The starting design was a nanobody of 119 residues, modelled against a DUF3006 domain-containing protein from Bacillales.

Target sequence: MDDSTSKNSCAIQRVGKIIKLEDQTVIMLINGKQIEVPLTKIAGEIVPGDLVVWSGKSWSRKSDIV

Starting nanobody: DVQLVESGGGLVQAGGSLRLSCAASGFTFSDHPMYWGRQAPGKGREWVSGISKDSSRIAYASSVKGRFTISRDNAKNTLYLQMNNLKPEDTALYYCAKFEREGGLTLYWGQGTQVTVSS

This is the structural model for those sequences.
Amino acid sequence: MDDSTSKNSCAIQRVGKIIKLEDQTVIMLINGKQIEVPLTKIAGEIVPGDLVVWSGKSWSRKSDIV
Amino acid sequence: DVQLVESGGGLVQAGGSLRLSCAASGFTFSDHPMYWGRQAPGKGREWVSGISKDSSRIAYASSVKGRFTISRDNAKNTLYLQMNNLKPEDTALYYCAKFEREGGLTLYWGQGTQVTVSS
Repeated sequence: MDDSTSKNSCAIQRVGKIIKLEDQTVIMLINGKQIEVPLTKIAGEIVPGDLVVWSGKSWSRKSDIV
Repeated sequence: DVQLVESGGGLVQAGGSLRLSCAASGFTFSDHPMYWGRQAPGKGREWVSGISKDSSRIAYASSVKGRFTISRDNAKNTLYLQMNNLKPEDTALYYCAKFEREGGLTLYWGQGTQVTVSS
């Protein structure tokens, strides 16, 4: 039961925008705030400008979620 | 073995242009987004530009947008950075990079090519 059976549930999704890459972190914009996030929390490969969504354990590029 | 080998650096006057190349080997180049970063003397490494595997998504740091152009040739396993209207503050060691997935997502960097812009 760790995954919802509905992707369209009422649960609020956390969406971030990748701003830039550092050696071991990314700078991400979430709700107007810049947050430094470890690269180990990014699932898949990203380009700055990508939108990412928090899955509960990692950030994934939004267009990789169908 | 993964290798990223940068070339094309040199000494150039302010306002000039250079084209950097990054020759890639040891992995399937066309499956990976690629990045340029740079490190000025006495400073940390900073992100410069990135390009998706099919070139459909391209991004630049604000300090270089409009002056630098990233591109790739997947048939030649080569990444490029065209640098125009160079400024003394662009002086740095320039690196190309790719993500690696062993143990989580991390960046693999090349050895770098020196760009020196004189005023």

Residues are numbered sequentially along each chain, not by an antibody scheme. In CDR1, His32 and Pro33 met target Glu45, while Tyr35 reached target Leu21 and Ile46. In CDR2, Arg57 paired with target Asp50, and Ala59 rested on target Pro48. CDR3 gathered Phe99, Leu105 and Leu107 around target Leu39. From the framework, Trp47 covered target Lys20, Leu21 and Pro48, and Arg45 formed a salt bridge with target Asp23.

All structures and effects described here were computed, not measured in experiments. Each step altered the template, meaning the best design up to that point.

The first step was Arg57→Val in CDR2. Besides its salt bridge to target Asp50, the arginine lay against the similarly charged target Arg61. The variant ranked far worse, and the template was kept. No reliable binding pose emerged, but the salt bridge may have been worth more than any relief from repulsion.

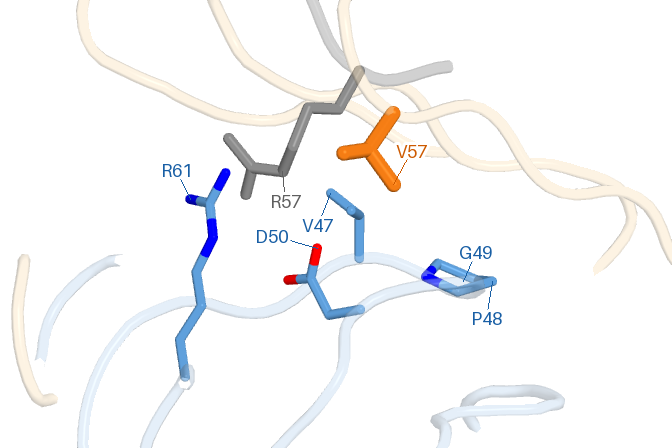
Arg57→Val near target Asp50 and Arg61, with the old side chain in gray, the new one in orange and target residues in blue. The close-ups each come from a single predicted structure, whose polar contacts are dashed; the text follows the consensus of the predictions, so the two can differ.

Next, Ala59→Ser added a hydroxyl to the small CDR2 side chain resting on target Pro48. The ranking was essentially unchanged, so alanine stayed. Serine preserved the contact and hydrogen-bonded to the backbone of Pro48. Such a bond may only repay the cost of taking both polar groups out of water.

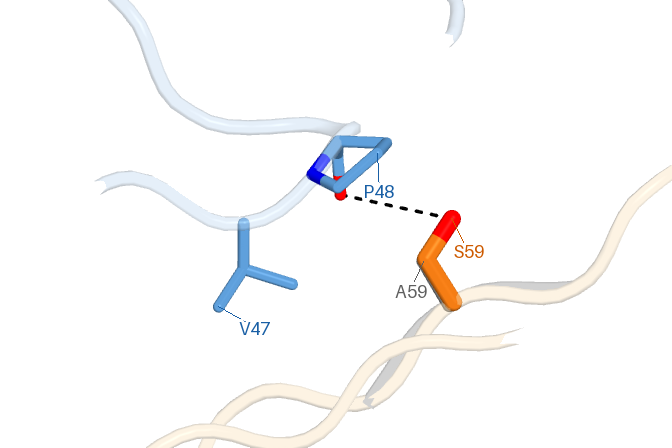
Ala59→Ser beside target Val47 and Pro48.

Tyr35→Val shortened a CDR1 residue that touched target Leu21 and hydrogen-bonded to the backbone of target Ile46. This substitution was predicted to boost binding, and the variant became the template. Valine kept the Leu21 contact without the hydrogen bond. Elsewhere, binder His32 and Leu105 settled against target Glu45, and binder Arg101 bonded to the backbone of target Ala43. The smaller residue perhaps let the surrounding loops sit closer.

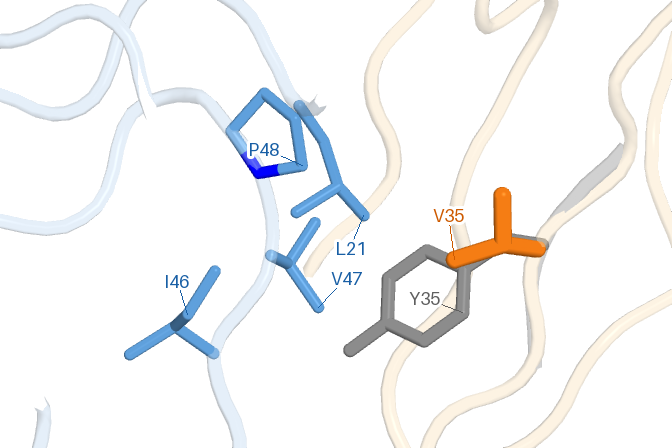
Tyr35→Val with target Leu21, Ile46, Val47 and Pro48.

The following step combined Ser52→Val in CDR2 with Arg101→Lys and Gly104→Tyr in CDR3. Ser52 and Gly104 only grazed target Val47 and Thr40, respectively, while Arg101 held the backbone of target Ala43. Predicted binding diminished sharply, and the set was dropped. With no dependable pose, the cause stayed open: lysine offers fewer hydrogen-bond donors than arginine, and replacing glycine can restrict how a loop bends.

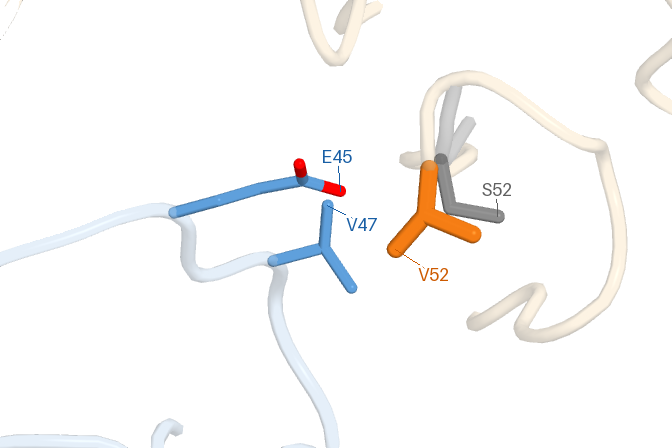
Ser52→Val near target Glu45 and Val47.

Lys53→His changed a CDR2 residue that had no lasting contact with the target. It ranked far worse, leaving the template as it was. The variant could not be placed on the target with confidence, and the contacts did not explain why.

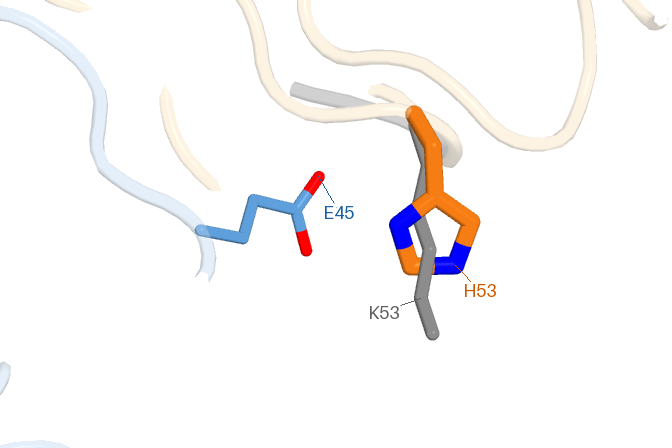
Lys53→His, shown with target Glu45.

Pro33→Ala, Val35→Ile and Phe99→Val were then made together. In CDR1, the proline leaned on target Glu45 and the valine on target Leu21, while the CDR3 phenylalanine spanned target Leu21, Leu39, Glu45 and Ile46. The combination ranked far worse and was discarded. It gave no trustworthy pose. Packing against this largely hydrophobic patch may have been upset, though no single substitution could be blamed.

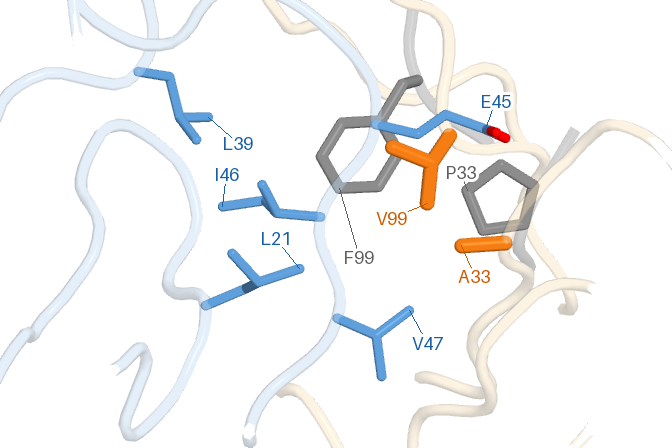
Phe99→Val and Pro33→Ala with target Leu21, Leu39, Glu45 and Ile46.

Another step joined Pro33→Ala to Phe99→Ile and Leu105→Ala. Pro33 and Phe99 had the contacts just described, and Leu105 in CDR3 lay against target Leu39, Ile42 and Glu45. The trio ranked better and became the template. The backbone of Ala33 now hydrogen-bonded to target Glu45, Ile99 touched target Leu39 and Ile46, and Ala105 fitted against target Leu39 and Thr40. Binder Arg101 traded the backbone of target Ala43 for those of Ile42 and Gly44, and binder Arg57 drew against target Asp50, although binder Val35 and Trp47 eased away from target Leu21.

Unlike proline, alanine has a backbone NH to donate, and the smaller CDR3 side chains plausibly let that loop reseat. This step alone could not divide the credit.

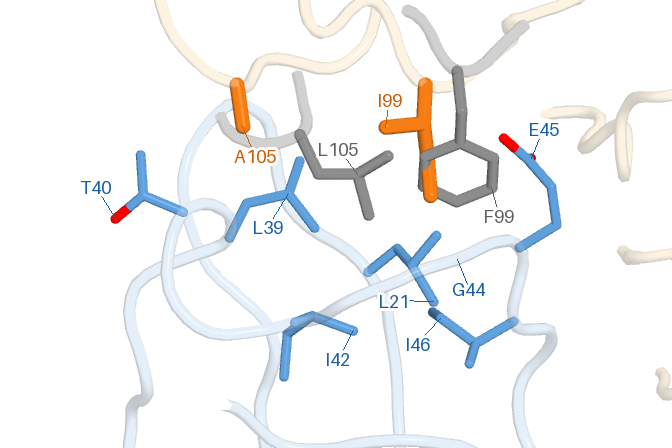
Phe99→Ile and Leu105→Ala with target Leu39, Thr40, Ile42 and Ile46.

Ile99→Phe put the aromatic ring back where isoleucine touched target Leu39 and Ile46. It was predicted to diminish binding greatly, so isoleucine remained. The ring met target Glu45 and Ile46 but missed Leu39. Despite some new contacts, including a backbone bond from binder Ala105 to target Ile42, binder Arg101 lost its bonds to target Ile42 and Gly44, and Ala105 left target Thr40. The bulkier residue seemed to shift CDR3 out of its more favorable seat.

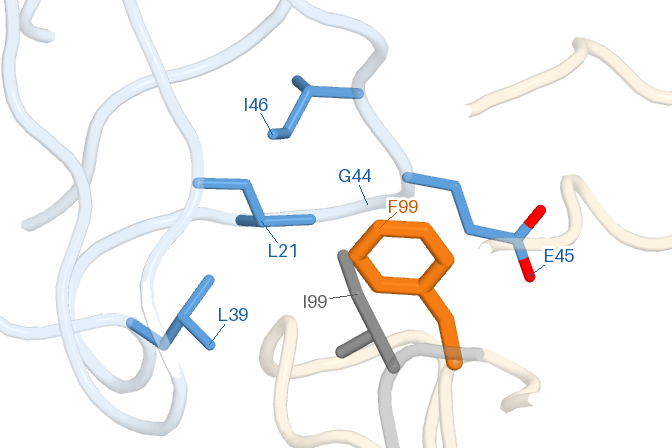
Ile99→Phe among target Leu21, Leu39, Gly44, Glu45 and Ile46.

Val35→Tyr restored the original CDR1 residue at a position where valine now only brushed target Leu21. The variant ranked better and took over as the template. Tyrosine regained its packing against Leu21 and its hydrogen bond to the backbone of target Ile46, while binder Ile99 gave up its contact with Ile46.

The preference at position 35 had therefore reversed. A likely reading is that tyrosine's reach paid off only once positions 33, 99 and 105 had changed and left it room. A substitution judged in one background can deserve another try in the next.

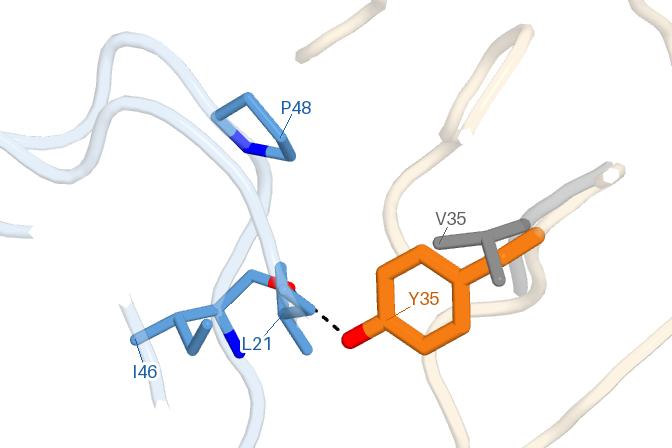
Val35→Tyr with target Leu21, Ile46 and Pro48.

Thr106→Lys brought a positive charge to a CDR3 position that hydrogen-bonded to the backbone of target Asp23. Predicted binding held about level, and threonine was retained. Lysine merely skimmed target Asp23, Gln24 and Leu39, and binder Ile99 lost contact with Leu39. No salt bridge formed despite the nearby acid, and the threonine's bond appeared to be dispensable.

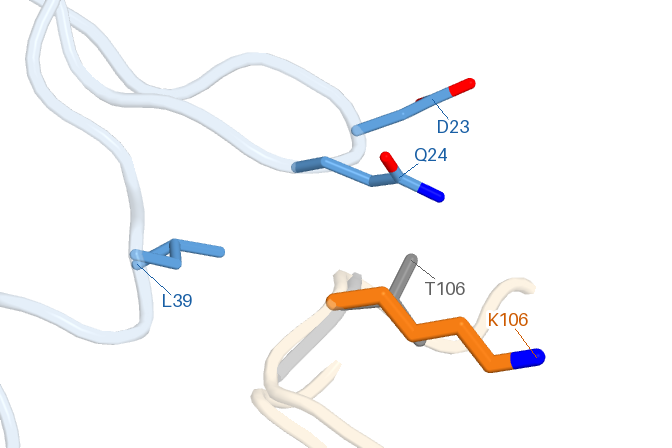
Thr106→Lys near target Asp23, Gln24 and Leu39.

Ser52→Lys in CDR2 came next, along with Thr106→Tyr and Leu107→Ile in CDR3. Ser52 scarcely reached target Val47, and Thr106 bonded to the backbone of target Asp23. Leu107 lay along target Leu21, Glu22 and Asp23, pairing backbone to backbone with the aspartate. This design ranked far worse and was set aside.

Lys52 gained a salt bridge to target Asp50 and a bond to the backbone of target Glu45, but sat near the positive target Arg61. Tyr106 lost the threonine's bond, whereas Ile107 kept the backbone pairing. Binder Arg57 and His32 lost their packing against target Asp50 and Glu45, respectively. The lysine may have competed with Arg57 for the same acid, though its effect was not isolated.

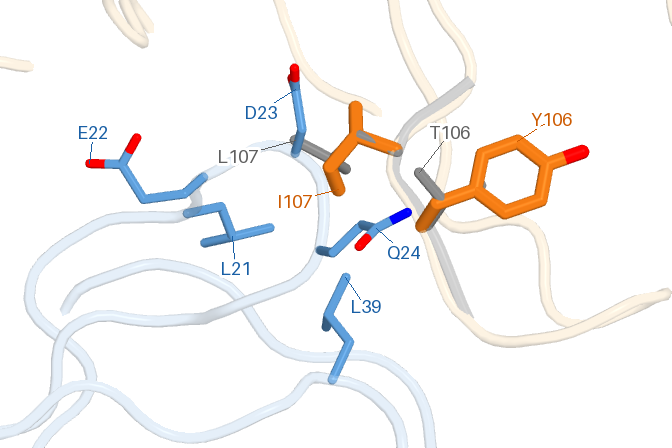
Leu107→Ile and Thr106→Tyr with target Leu21, Glu22, Asp23 and Leu39.

Ala105→Leu enlarged the CDR3 residue resting on target Leu39 and Thr40. It ranked worse, and the template kept alanine. Leucine touched the same residues, so the contacts offered no clear explanation. Possibly its bulk was harder to accommodate while reaching nothing new.

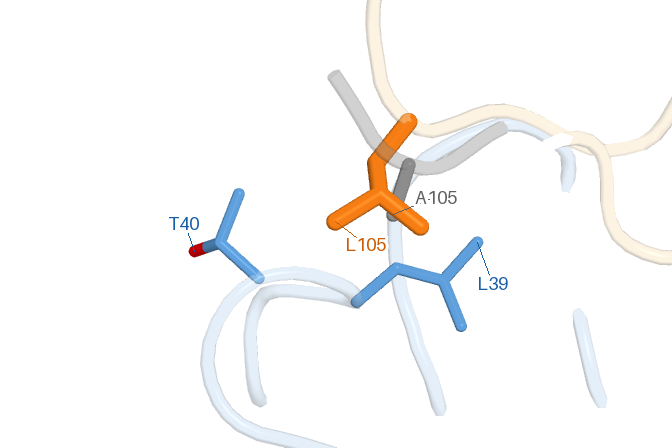
Ala105→Leu against target Leu39 and Thr40.

The same Ala105→Leu substitution was then combined with Asp31→Lys in CDR1 and Glu100→Gln in CDR3. Ala105 sat as before, Asp31 lightly touched target Glu45, and Glu100 had no stable partner on the target. Together they were predicted to diminish binding, and none was adopted. Each new residue behaved much like its predecessor, with Lys31 forming no salt bridge to Glu45. The leucine alone could account for the decline, and the charge changes evidently did not rescue it.

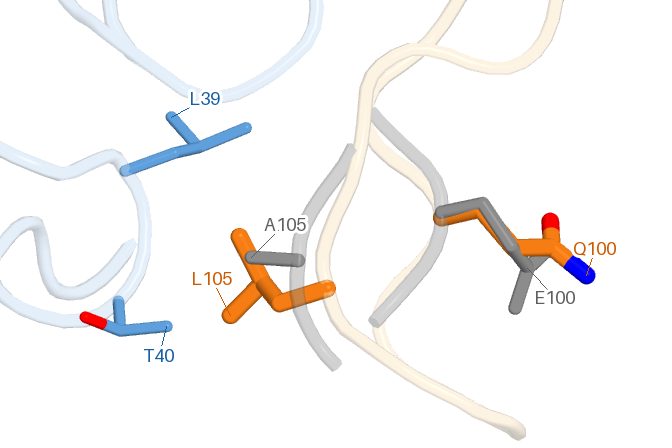
Ala105→Leu and Glu100→Gln, shown with target Leu39 and Thr40.

Ala33→His, Arg57→Lys and Arg101→Ile altered every CDR at once. The backbone of Ala33 bonded to target Glu45, Arg57 engaged target Asp50 and Arg61, and Arg101 bonded to the backbones of target Ile42 and Gly44. The result ranked far worse, so the template stood. No convincing pose was found. An isoleucine side chain cannot donate hydrogen bonds, lysine keeps arginine's charge without its flat, forked tip, and histidine needs more room than alanine; any of these might have mattered.

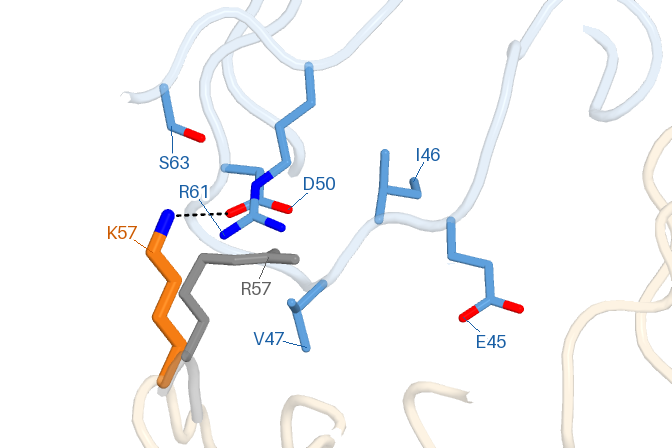
Arg57→Lys near target Val47, Asp50 and Arg61.

Within CDR2, Arg57→Asn, Ile58→Met and Ala59→Ile replaced a continuous stretch. Arg57 formed the salt bridge to target Asp50, Ile58 grazed target Val47, and Ala59 rested on target Pro48. A large drop in predicted binding followed, and the substitutions were not kept. Asn57 hardly reached target Val47 and Asp50, Met58 made no persistent contact, and Ile59 still touched Pro48. The lost salt bridge was the likeliest cause, since every design lacking Arg57 had fared badly.

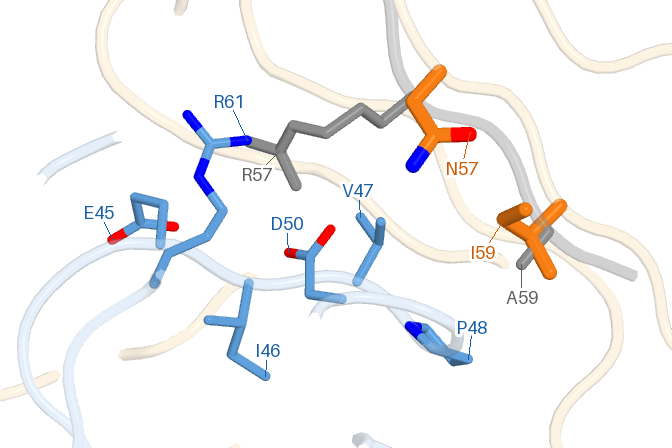
Arg57→Asn and Ala59→Ile with target Val47, Pro48, Asp50 and Arg61.

His32→Lys placed a positive charge where the CDR1 histidine lay against target Glu45. The ranking hardly moved, and histidine stayed. Lysine maintained the packing and added a salt bridge to Glu45. The attraction may have been offset by the cost of shedding water and immobilizing a flexible side chain.

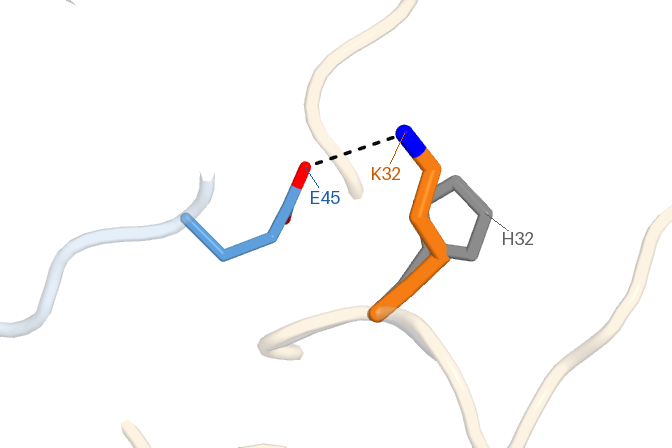
His32→Lys beside target Glu45.

Gly50→Arg introduced a long, charged side chain at a CDR2 position that only just reached target Val47. It ranked far worse, and glycine was retained. Arg50 and binder Trp47 both pressed against Val47, but CDR1 loosened: His32 and Ala33 lost their respective packing and hydrogen bond with target Glu45, though Ala33 now leaned on it, and Tyr35 left target Leu21. The added bulk probably pushed the nanobody into a different position.

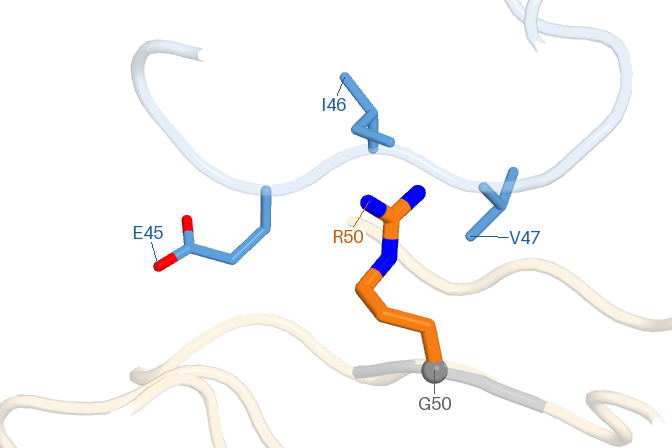
Gly50→Arg with target Glu45, Ile46 and Val47, the old binder laid onto the new pose.

The best design overall was the template produced by Val35→Tyr: DVQLVESGGGLVQAGGSLRLSCAASGFTFSDHAMYWGRQAPGKGREWVSGISKDSSRIAYASSVKGRFTISRDNAKNTLYLQMNNLKPEDTALYYCAKIEREGGATLYWGQGTQVTVSS

It differed from the start by Pro33→Ala, Phe99→Ile and Leu105→Ala, ranked far better, and had a confidently predicted interface.

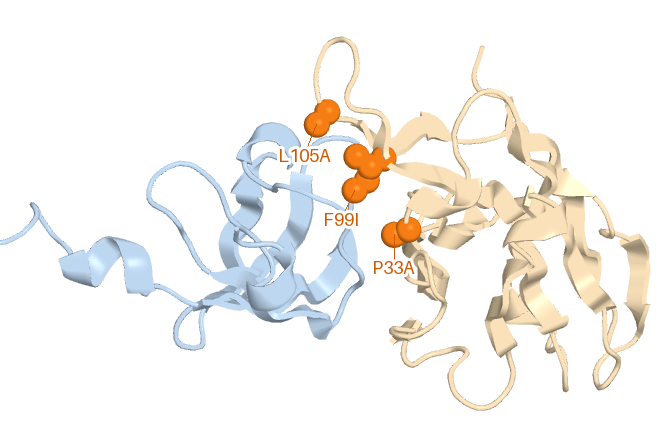
The whole final complex, with the target in pale blue, the binder in pale orange and the side chains that differ from the start as orange spheres.

For this target, the predictions favored compact hydrophobic side chains around target Leu21 and Leu39, surrounded by hydrogen bonds to the target's backbone. Single substitutions in the binder supported isoleucine over phenylalanine at 99, alanine over leucine at 105 and, in that setting, tyrosine at 35 to reach target Leu21 and Ile46. Arginine at 57, opposite target Asp50, was favored in every comparison. The best model also used binder Ala33 to bond to target Glu45, binder Arg101 to hold the backbones of target Ile42 and Gly44, binder Trp47 to cover target Lys20 and Pro48, and binder Leu107 and Trp109 to engage target Asp23, although none of these was tested alone.

The predictions argued against arginine in place of binder Gly50, histidine in place of binder Lys53, and renewed bulk at 99 or 105. Lysine at 32 or 106 and serine at 59 were tolerated without benefit, suggesting that a close fit mattered more on this surface than extra polar contacts.